Researcher: The target is an IrrE N-terminal-like domain-containing protein from Streptomyces. Its largely helical site mixes greasy side chains with arginines and acids, so a minibinder has to cover the nonpolar patches while accommodating the charges beside them.

The target sequence is: MNAYDPEAEIDAIGVPICYLPLRDSLAAWDAERRKVYCSEGLGPIHKRCALAHELAHIALGDHRCAYGGTTNVATFAQERTAELWAARRLISVVELAIAYDSGLPDSILARQLGVTPRIYRARLIAEKEDEQRWLGP

The starting binder is: MKEIIEAYKEYLGIELDEEYEKSLIEVIKKNAKKFSEKNPDIPKDNIDELAVVYALRKAKRKAKQ

Here is the predicted structure of the unmutated complex.
């Protein structure tokens, strides 16, 4: 399987990616300007995961602006949904099945899949949720 | 869709009758569309893969019975 490339997907939808030194995050989505910002000097795995996360916000229609300056549970739910979305895009169902059957440790599988261990674990959570939705009532 | 089916058939080590596979593809498309309408937070390509995976796993179980 060819590795999923979120940088190419963001480019394909006409959203520019601006590379600059970021202090507070690895990447960010600016819905008002319709631009993605990405930290300079990220290693390929961290760049791939960070861009997939920002693409998730674009795809889900999220805005980074807080509701009247108040943070609530819905804000954390949006970030969780985005992380699971990104994990799904980064690791296909077929790739996950093959990796899981190998019996290798999670950290090694994450590296082989080109993701952080956090994203690999998020992908496992997403697969369980998707199975429950598929098999549900 | 066809590429996903071929990859997963190879992974499972199964072959399907041509006519049965054609009918299965139509079921897969229908299930994927239905699931996509209920789950907009899941990427479309991922949904297509789920539909294929569950259909082929079911087909494999029937072959063992």
């Amino acid at each position: 399987m060819n590795a999923y490339d979120p940088e190419a997907e963001i480019d394909a939808i006409g959203v520019p990616i601006c590379y600059l030194p970021l202090r507070d995050s690895l990447a960010a989505w600016d819905a008002e300007r319709r631009k993605v910002y990405c930290s300079e000097g990220l290693g390929p795995i961290h760049k791939r995961c960070a861009l997939a996360h920002e693409l998730a916000h674009i795809a889900l229609g999220d805005h980074r602006c807080a509701y009247g300056g108040t943070t609530n549970v819905a804000t954390f739910a949006q970030e969780r949904t985005a992380e699971l979305w990104a994990a799904r895009r980064l690791i296909s169902v077929v790739e996950l099945a093959i990796a899981y059957d190998s019996g290798l440790p999670d950290s090694i599988l994450a590296r082989q899949l080109g993701v952080t261990p956090r994203i690999y674990r998020a992908r496992l959570i997403a697969e369980k949720e998707d199975e429950q939705r598929w098999l549900g009532p | 869709m066809k590429e996903i089916i071929e990859a997963y058939k190879e992974y499972l080590g199964i072959e399907l009758d041509e006519e049965y596979e054609k009918s299965l593809i139509e079921v897969i498309k229908k299930n994927a569309k239905k699931f996509s309408e209920k789950n907009p937070d899941i990427p479309k390509d991922n949904i297509d893969e789920l539909a294929v995976v569950y259909a082929l796993r079911k087909a494999k179980r029937k072959a063992k019975q």

How do they meet?

Modeller: All structures and outcomes here come from a structural model, so they are plausible predictions that remain unverified. The binder's first helix lies against target V94, A97 and I98, and its second and third helices gather around target W134. The loop between those two faces the target's arginines.

Researcher: The first trial is N39S+E49T. Binder N39 hydrogen-bonds to target R133, while E49 rests on target S92 and V93 and hydrogen-bonds to the V93 backbone. What happens?

Modeller: The pair is predicted to weaken binding greatly, leaving no reliable pose. Both replacements are shorter and may fall short of their partners, but their effects can't be separated.

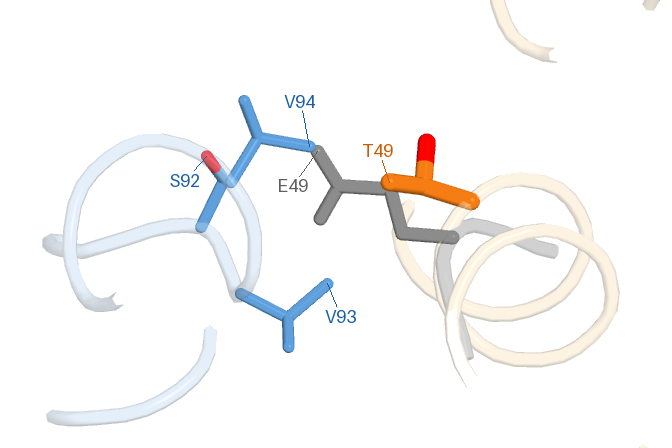
E49T is shown near target S92, V93 and V94, with the old side chain gray, the new one orange and target residues blue. Dashes in these pictures mark polar contacts in a single prediction; a bond that most other predictions lack is treated as absent in the text.

Researcher: What about D41E? This loop aspartate forms a salt bridge with target R133.

Modeller: It is computed to be unfavorable. The bridge survives, but binder Y11 loses target A97 and binder I42 loses R133. The extra methylene may shift how the binder sits.

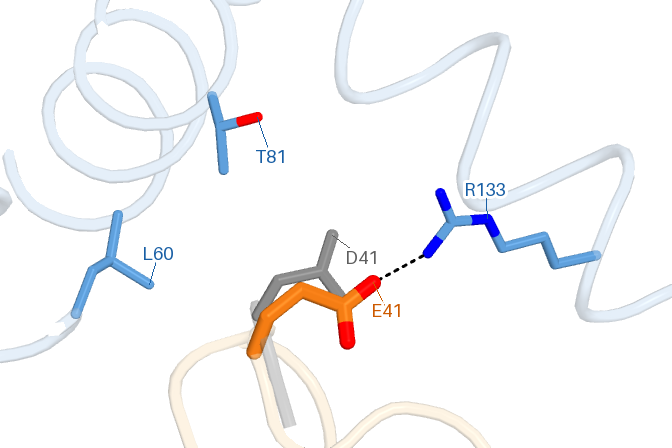
D41E is shown with target L60, T81 and R133.

Researcher: Take A32P+L50I. Binder A32 grazes target W134, and L50 packs against target V93, D130 and W134.

Modeller: The calculation strongly disfavors it and finds no convincing pose. Proline could disrupt the second helix, and isoleucine's branch near the backbone could spoil the packing. Either might be responsible.

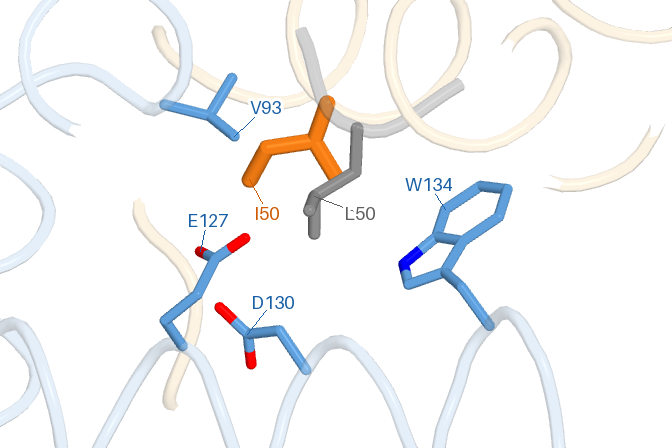
L50I is shown with target V93, D130 and W134.

Researcher: And F35E+P43D? Binder F35 lies on target R133 and W134, and P43 on target W85, R88 and R89.

Modeller: Binding is predicted to weaken sharply, and the pose becomes uncertain. Acids might seem suited to the arginines, but both edits put charge where a nonpolar ring was packed, which is probably costly.

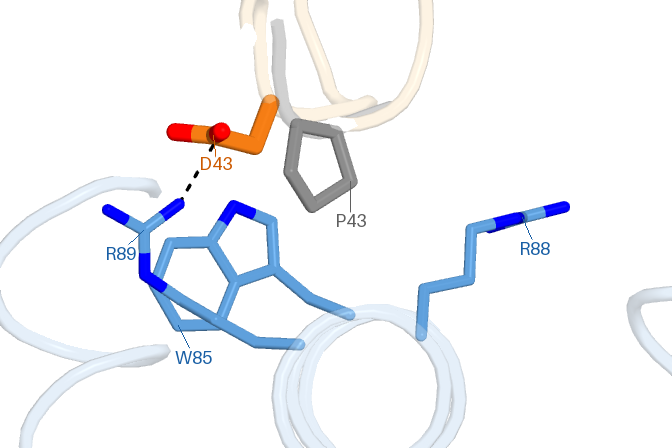
P43D is shown with target W85, R88 and R89.

Researcher: How does I42L+Y54F fare? Binder I42 touches target R88 and R133, and Y54 touches target E131 and W134.

Modeller: It is computed to be very unfavorable, with no dependable pose. Moving a branch and removing a hydroxyl look conservative, and the contacts don't reveal which matters.

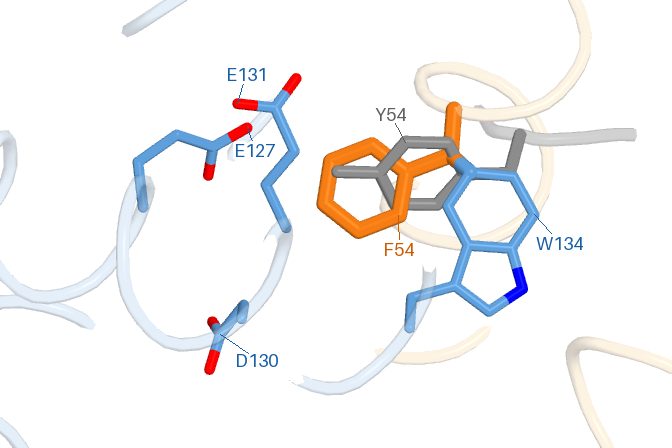
Y54F is shown with target D130, E131 and W134.

Researcher: What of P43Y alone, replacing the proline against target W85, R88 and R89?

Modeller: This is heavily disfavored by the calculation, and the binder finds no clear placement. A large aromatic ring may not fit between the loop and those side chains.

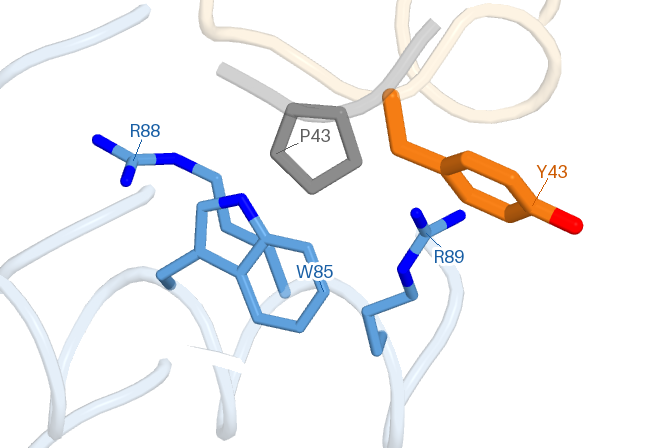
P43Y is shown with target W85, R88 and R89.

Researcher: Then consider F35D, at the ring lying on target R133 and W134.

Modeller: It is predicted to weaken binding, and the pose is unreliable. Like glutamate earlier, aspartate presumably can't supply the broad nonpolar surface that suits the target's tryptophan.

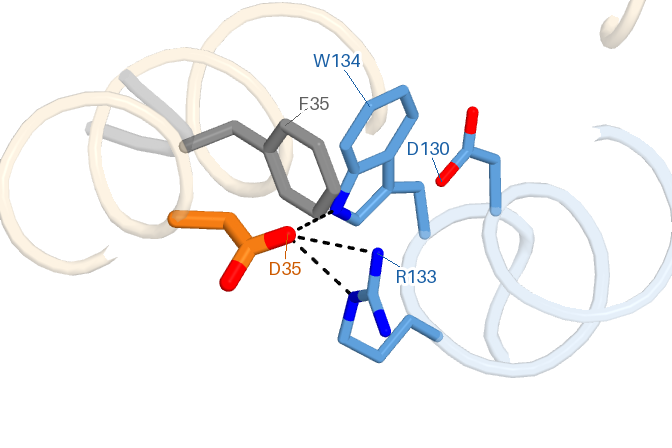
F35D is shown with target D130, R133 and W134.

Researcher: What does N46L do? This asparagine in the third helix rests against target R88.

Modeller: A large weakening of binding is predicted, without a trustworthy pose. Leucine is similar in size but lacks the amide, which suggests this spot needs polarity.

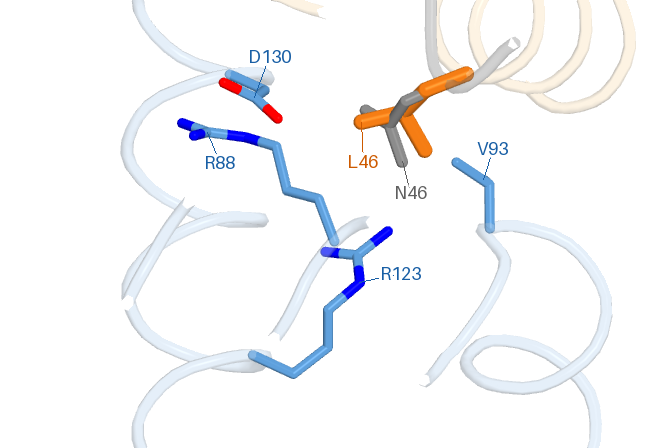
N46L is shown with target R88, V93 and D130.

Researcher: What about P43A, again at the proline touching target W85, R88 and R89?

Modeller: The calculation favors it, and it becomes the running best. A43 touches only W85, but binder N46 gains a hydrogen bond to the target R88 backbone, binder A7 reaches target V94, and Y11 packs on target D101. Binder I42 lets go of R133, and L50 of V93. A small, uncharged residue may let the loop settle in a way that tyrosine or aspartate would not.

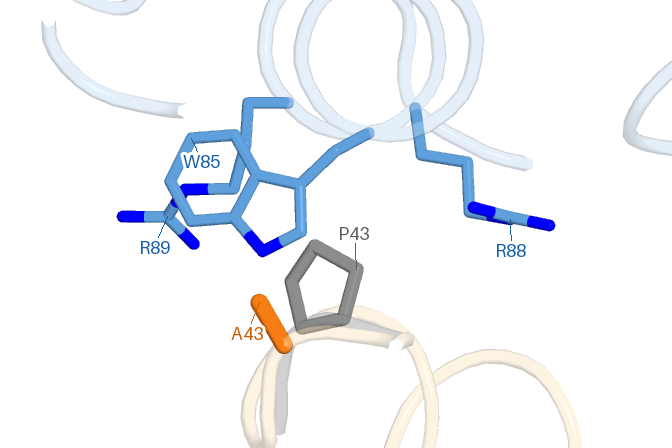
P43A is shown with target W85, R88 and R89.

Researcher: With A43 in place, how is Y11W? The tyrosine packs on target A97, I98 and D101 and hydrogen-bonds to D101.

Modeller: Predicted binding is essentially unchanged, so tyrosine stays. Tryptophan covers target V94 and A97, giving up I98 and D101, and binder A7 loses V94. The new packing may roughly offset those losses.

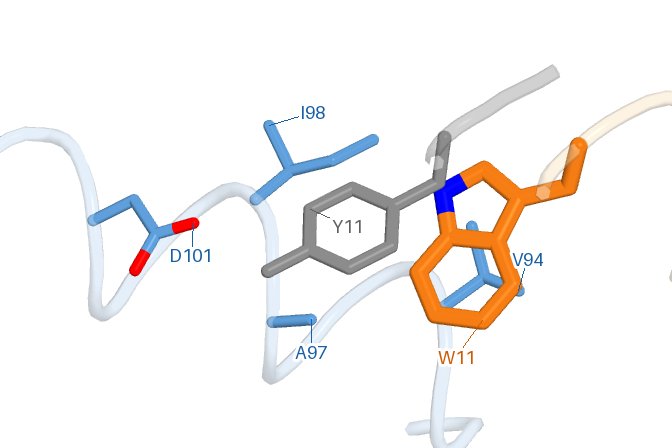
Y11W is shown with target V94, A97, I98 and D101.

Researcher: And P40V? That loop proline only brushes target L60.

Modeller: It is computed to be strongly unfavorable, leaving the pose unresolved. So faint a contact doesn't explain that. Proline may instead shape the loop so that binder N39 and D41 can reach target R133.

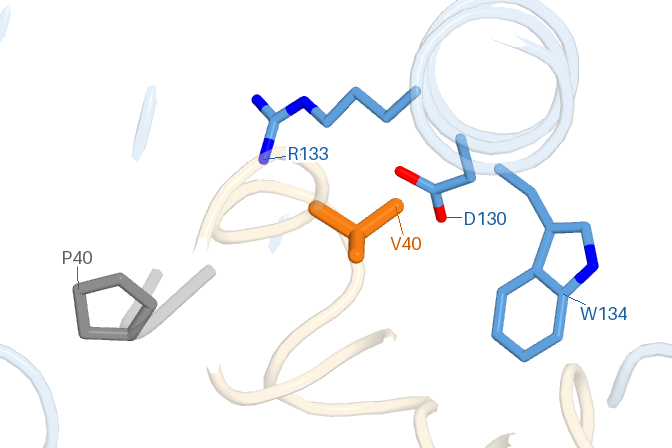
P40V is laid onto the earlier design's pose, with target D130, R133 and W134.

Researcher: Consider Y54W. In the running best, this tyrosine sits against target W134 and L135.

Modeller: The calculation disfavors it by a wide margin and gives no credible pose. The bigger ring may crowd the site. Phenylalanine also fared poorly, though alongside another edit, so aromatic character alone may not suffice.

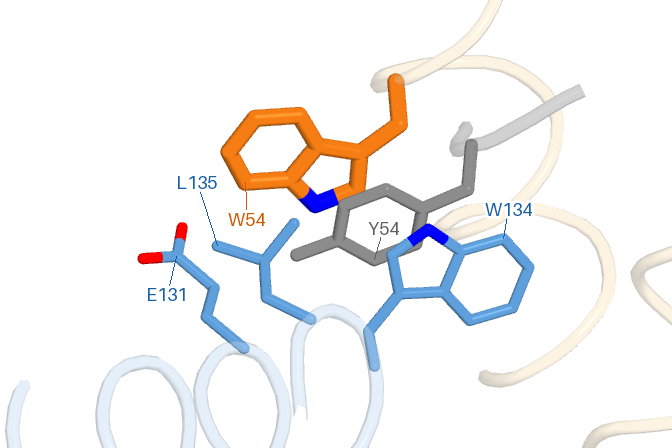
Y54W is shown with target E131, W134 and L135.

Researcher: What about D41N, at the salt bridge to target R133?

Modeller: It is predicted to weaken binding severely, with no settled pose. Asparagine keeps the length but loses the charge, whereas glutamate kept the charge and added length. This position seems to need both the charge and the short reach.

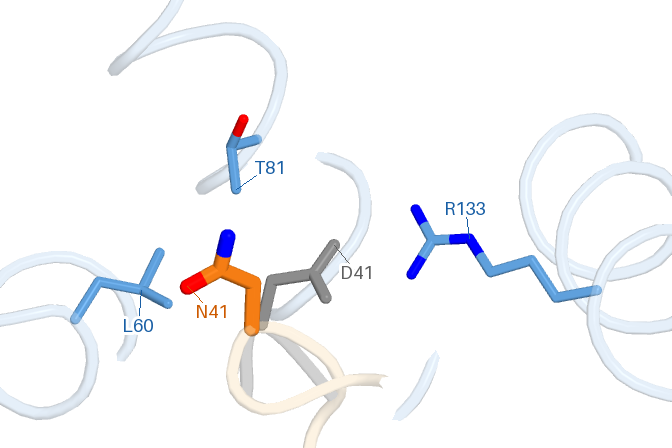
D41N is laid onto the earlier design's pose, with target L60, T81 and R133.

Researcher: How about A63L? This alanine near the binder's C-terminus has no lasting contact with the target.

Modeller: It is computed to be favorable and joins A43 in the running best. Leucine makes no lasting contact either, so the interface offers no explanation. It might improve packing within the binder.

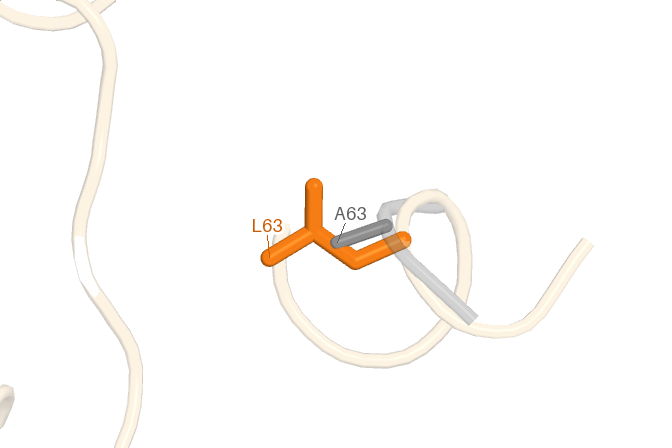
A63L is shown with no target residue close enough to draw.

Researcher: And V53A+K64E? Binder V53 packs on target V93, while K64 has no consistent partner on the target.

Modeller: Together they are predicted to strengthen binding, and both are carried forward. A53 only skims V93, and E64 still has no steady partner. Binder Y11 gains target V94 as A7 loses it, and Y54 loses target L135. Less bulk might ease the fit, or the charge reversal might help indirectly, but neither edit can be credited alone.

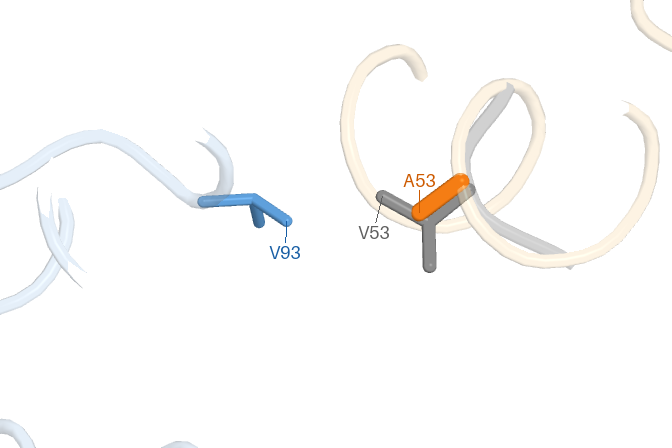
V53A is shown with target V93.

Researcher: What happens with Y8L+F35L? Binder Y8 rests on target V94, and F35 on target R133 and W134.

Modeller: The pair is computed to be highly unfavorable, and no firm pose emerges. Leucine stays nonpolar but lacks a flat ring. That fits the other replacements of F35, although Y8L may contribute too.

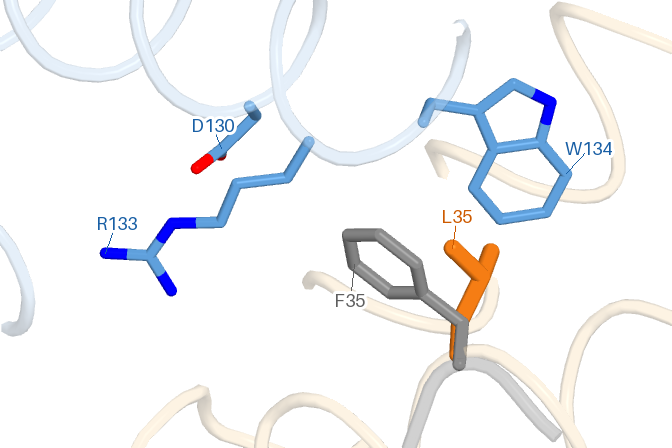
F35L is laid onto the earlier design's pose, with target D130, R133 and W134.

Researcher: Which design comes out best overall?

Modeller: The one carrying P43A+V53A+A63L+K64E. It is predicted to bind far more strongly than the starting design, with a confidently modelled interface.

Its sequence is: MKEIIEAYKEYLGIELDEEYEKSLIEVIKKNAKKFSEKNPDIAKDNIDELAVAYALRKAKRKLEQ

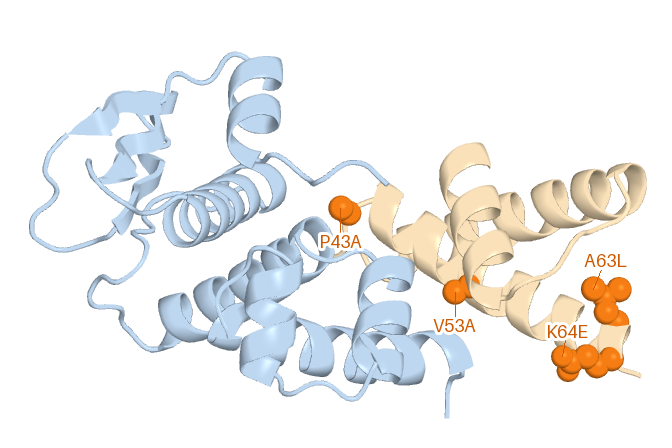
The final complex shows the target in pale blue, the binder in pale orange and the side chains that differ from the start as orange spheres.

Researcher: So what does this target want from a binder?

Modeller: The predictions favor enclosing target W134 with binder N31, F35, L50, A51 and Y54, keeping phenylalanine at 35 and tyrosine at 54. Binder Y8 and Y11 cover the patch around target V94, and position 11 accepts tyrosine or tryptophan.

Along the charged edge, they favor a short acid at binder 41 for target R133, proline at 40, a small residue at 43 against target W85, and asparagine at 46 for the R88 backbone. The best design also keeps binder N39 bonded to R133, D45 paired with R89 and E49 bonded to the V93 backbone, though none was tested alone.

The calculation suggests avoiding acids at binder 35, a longer or neutral residue at 41, bulky rings at 43, leucine at 46 and tryptophan at 54.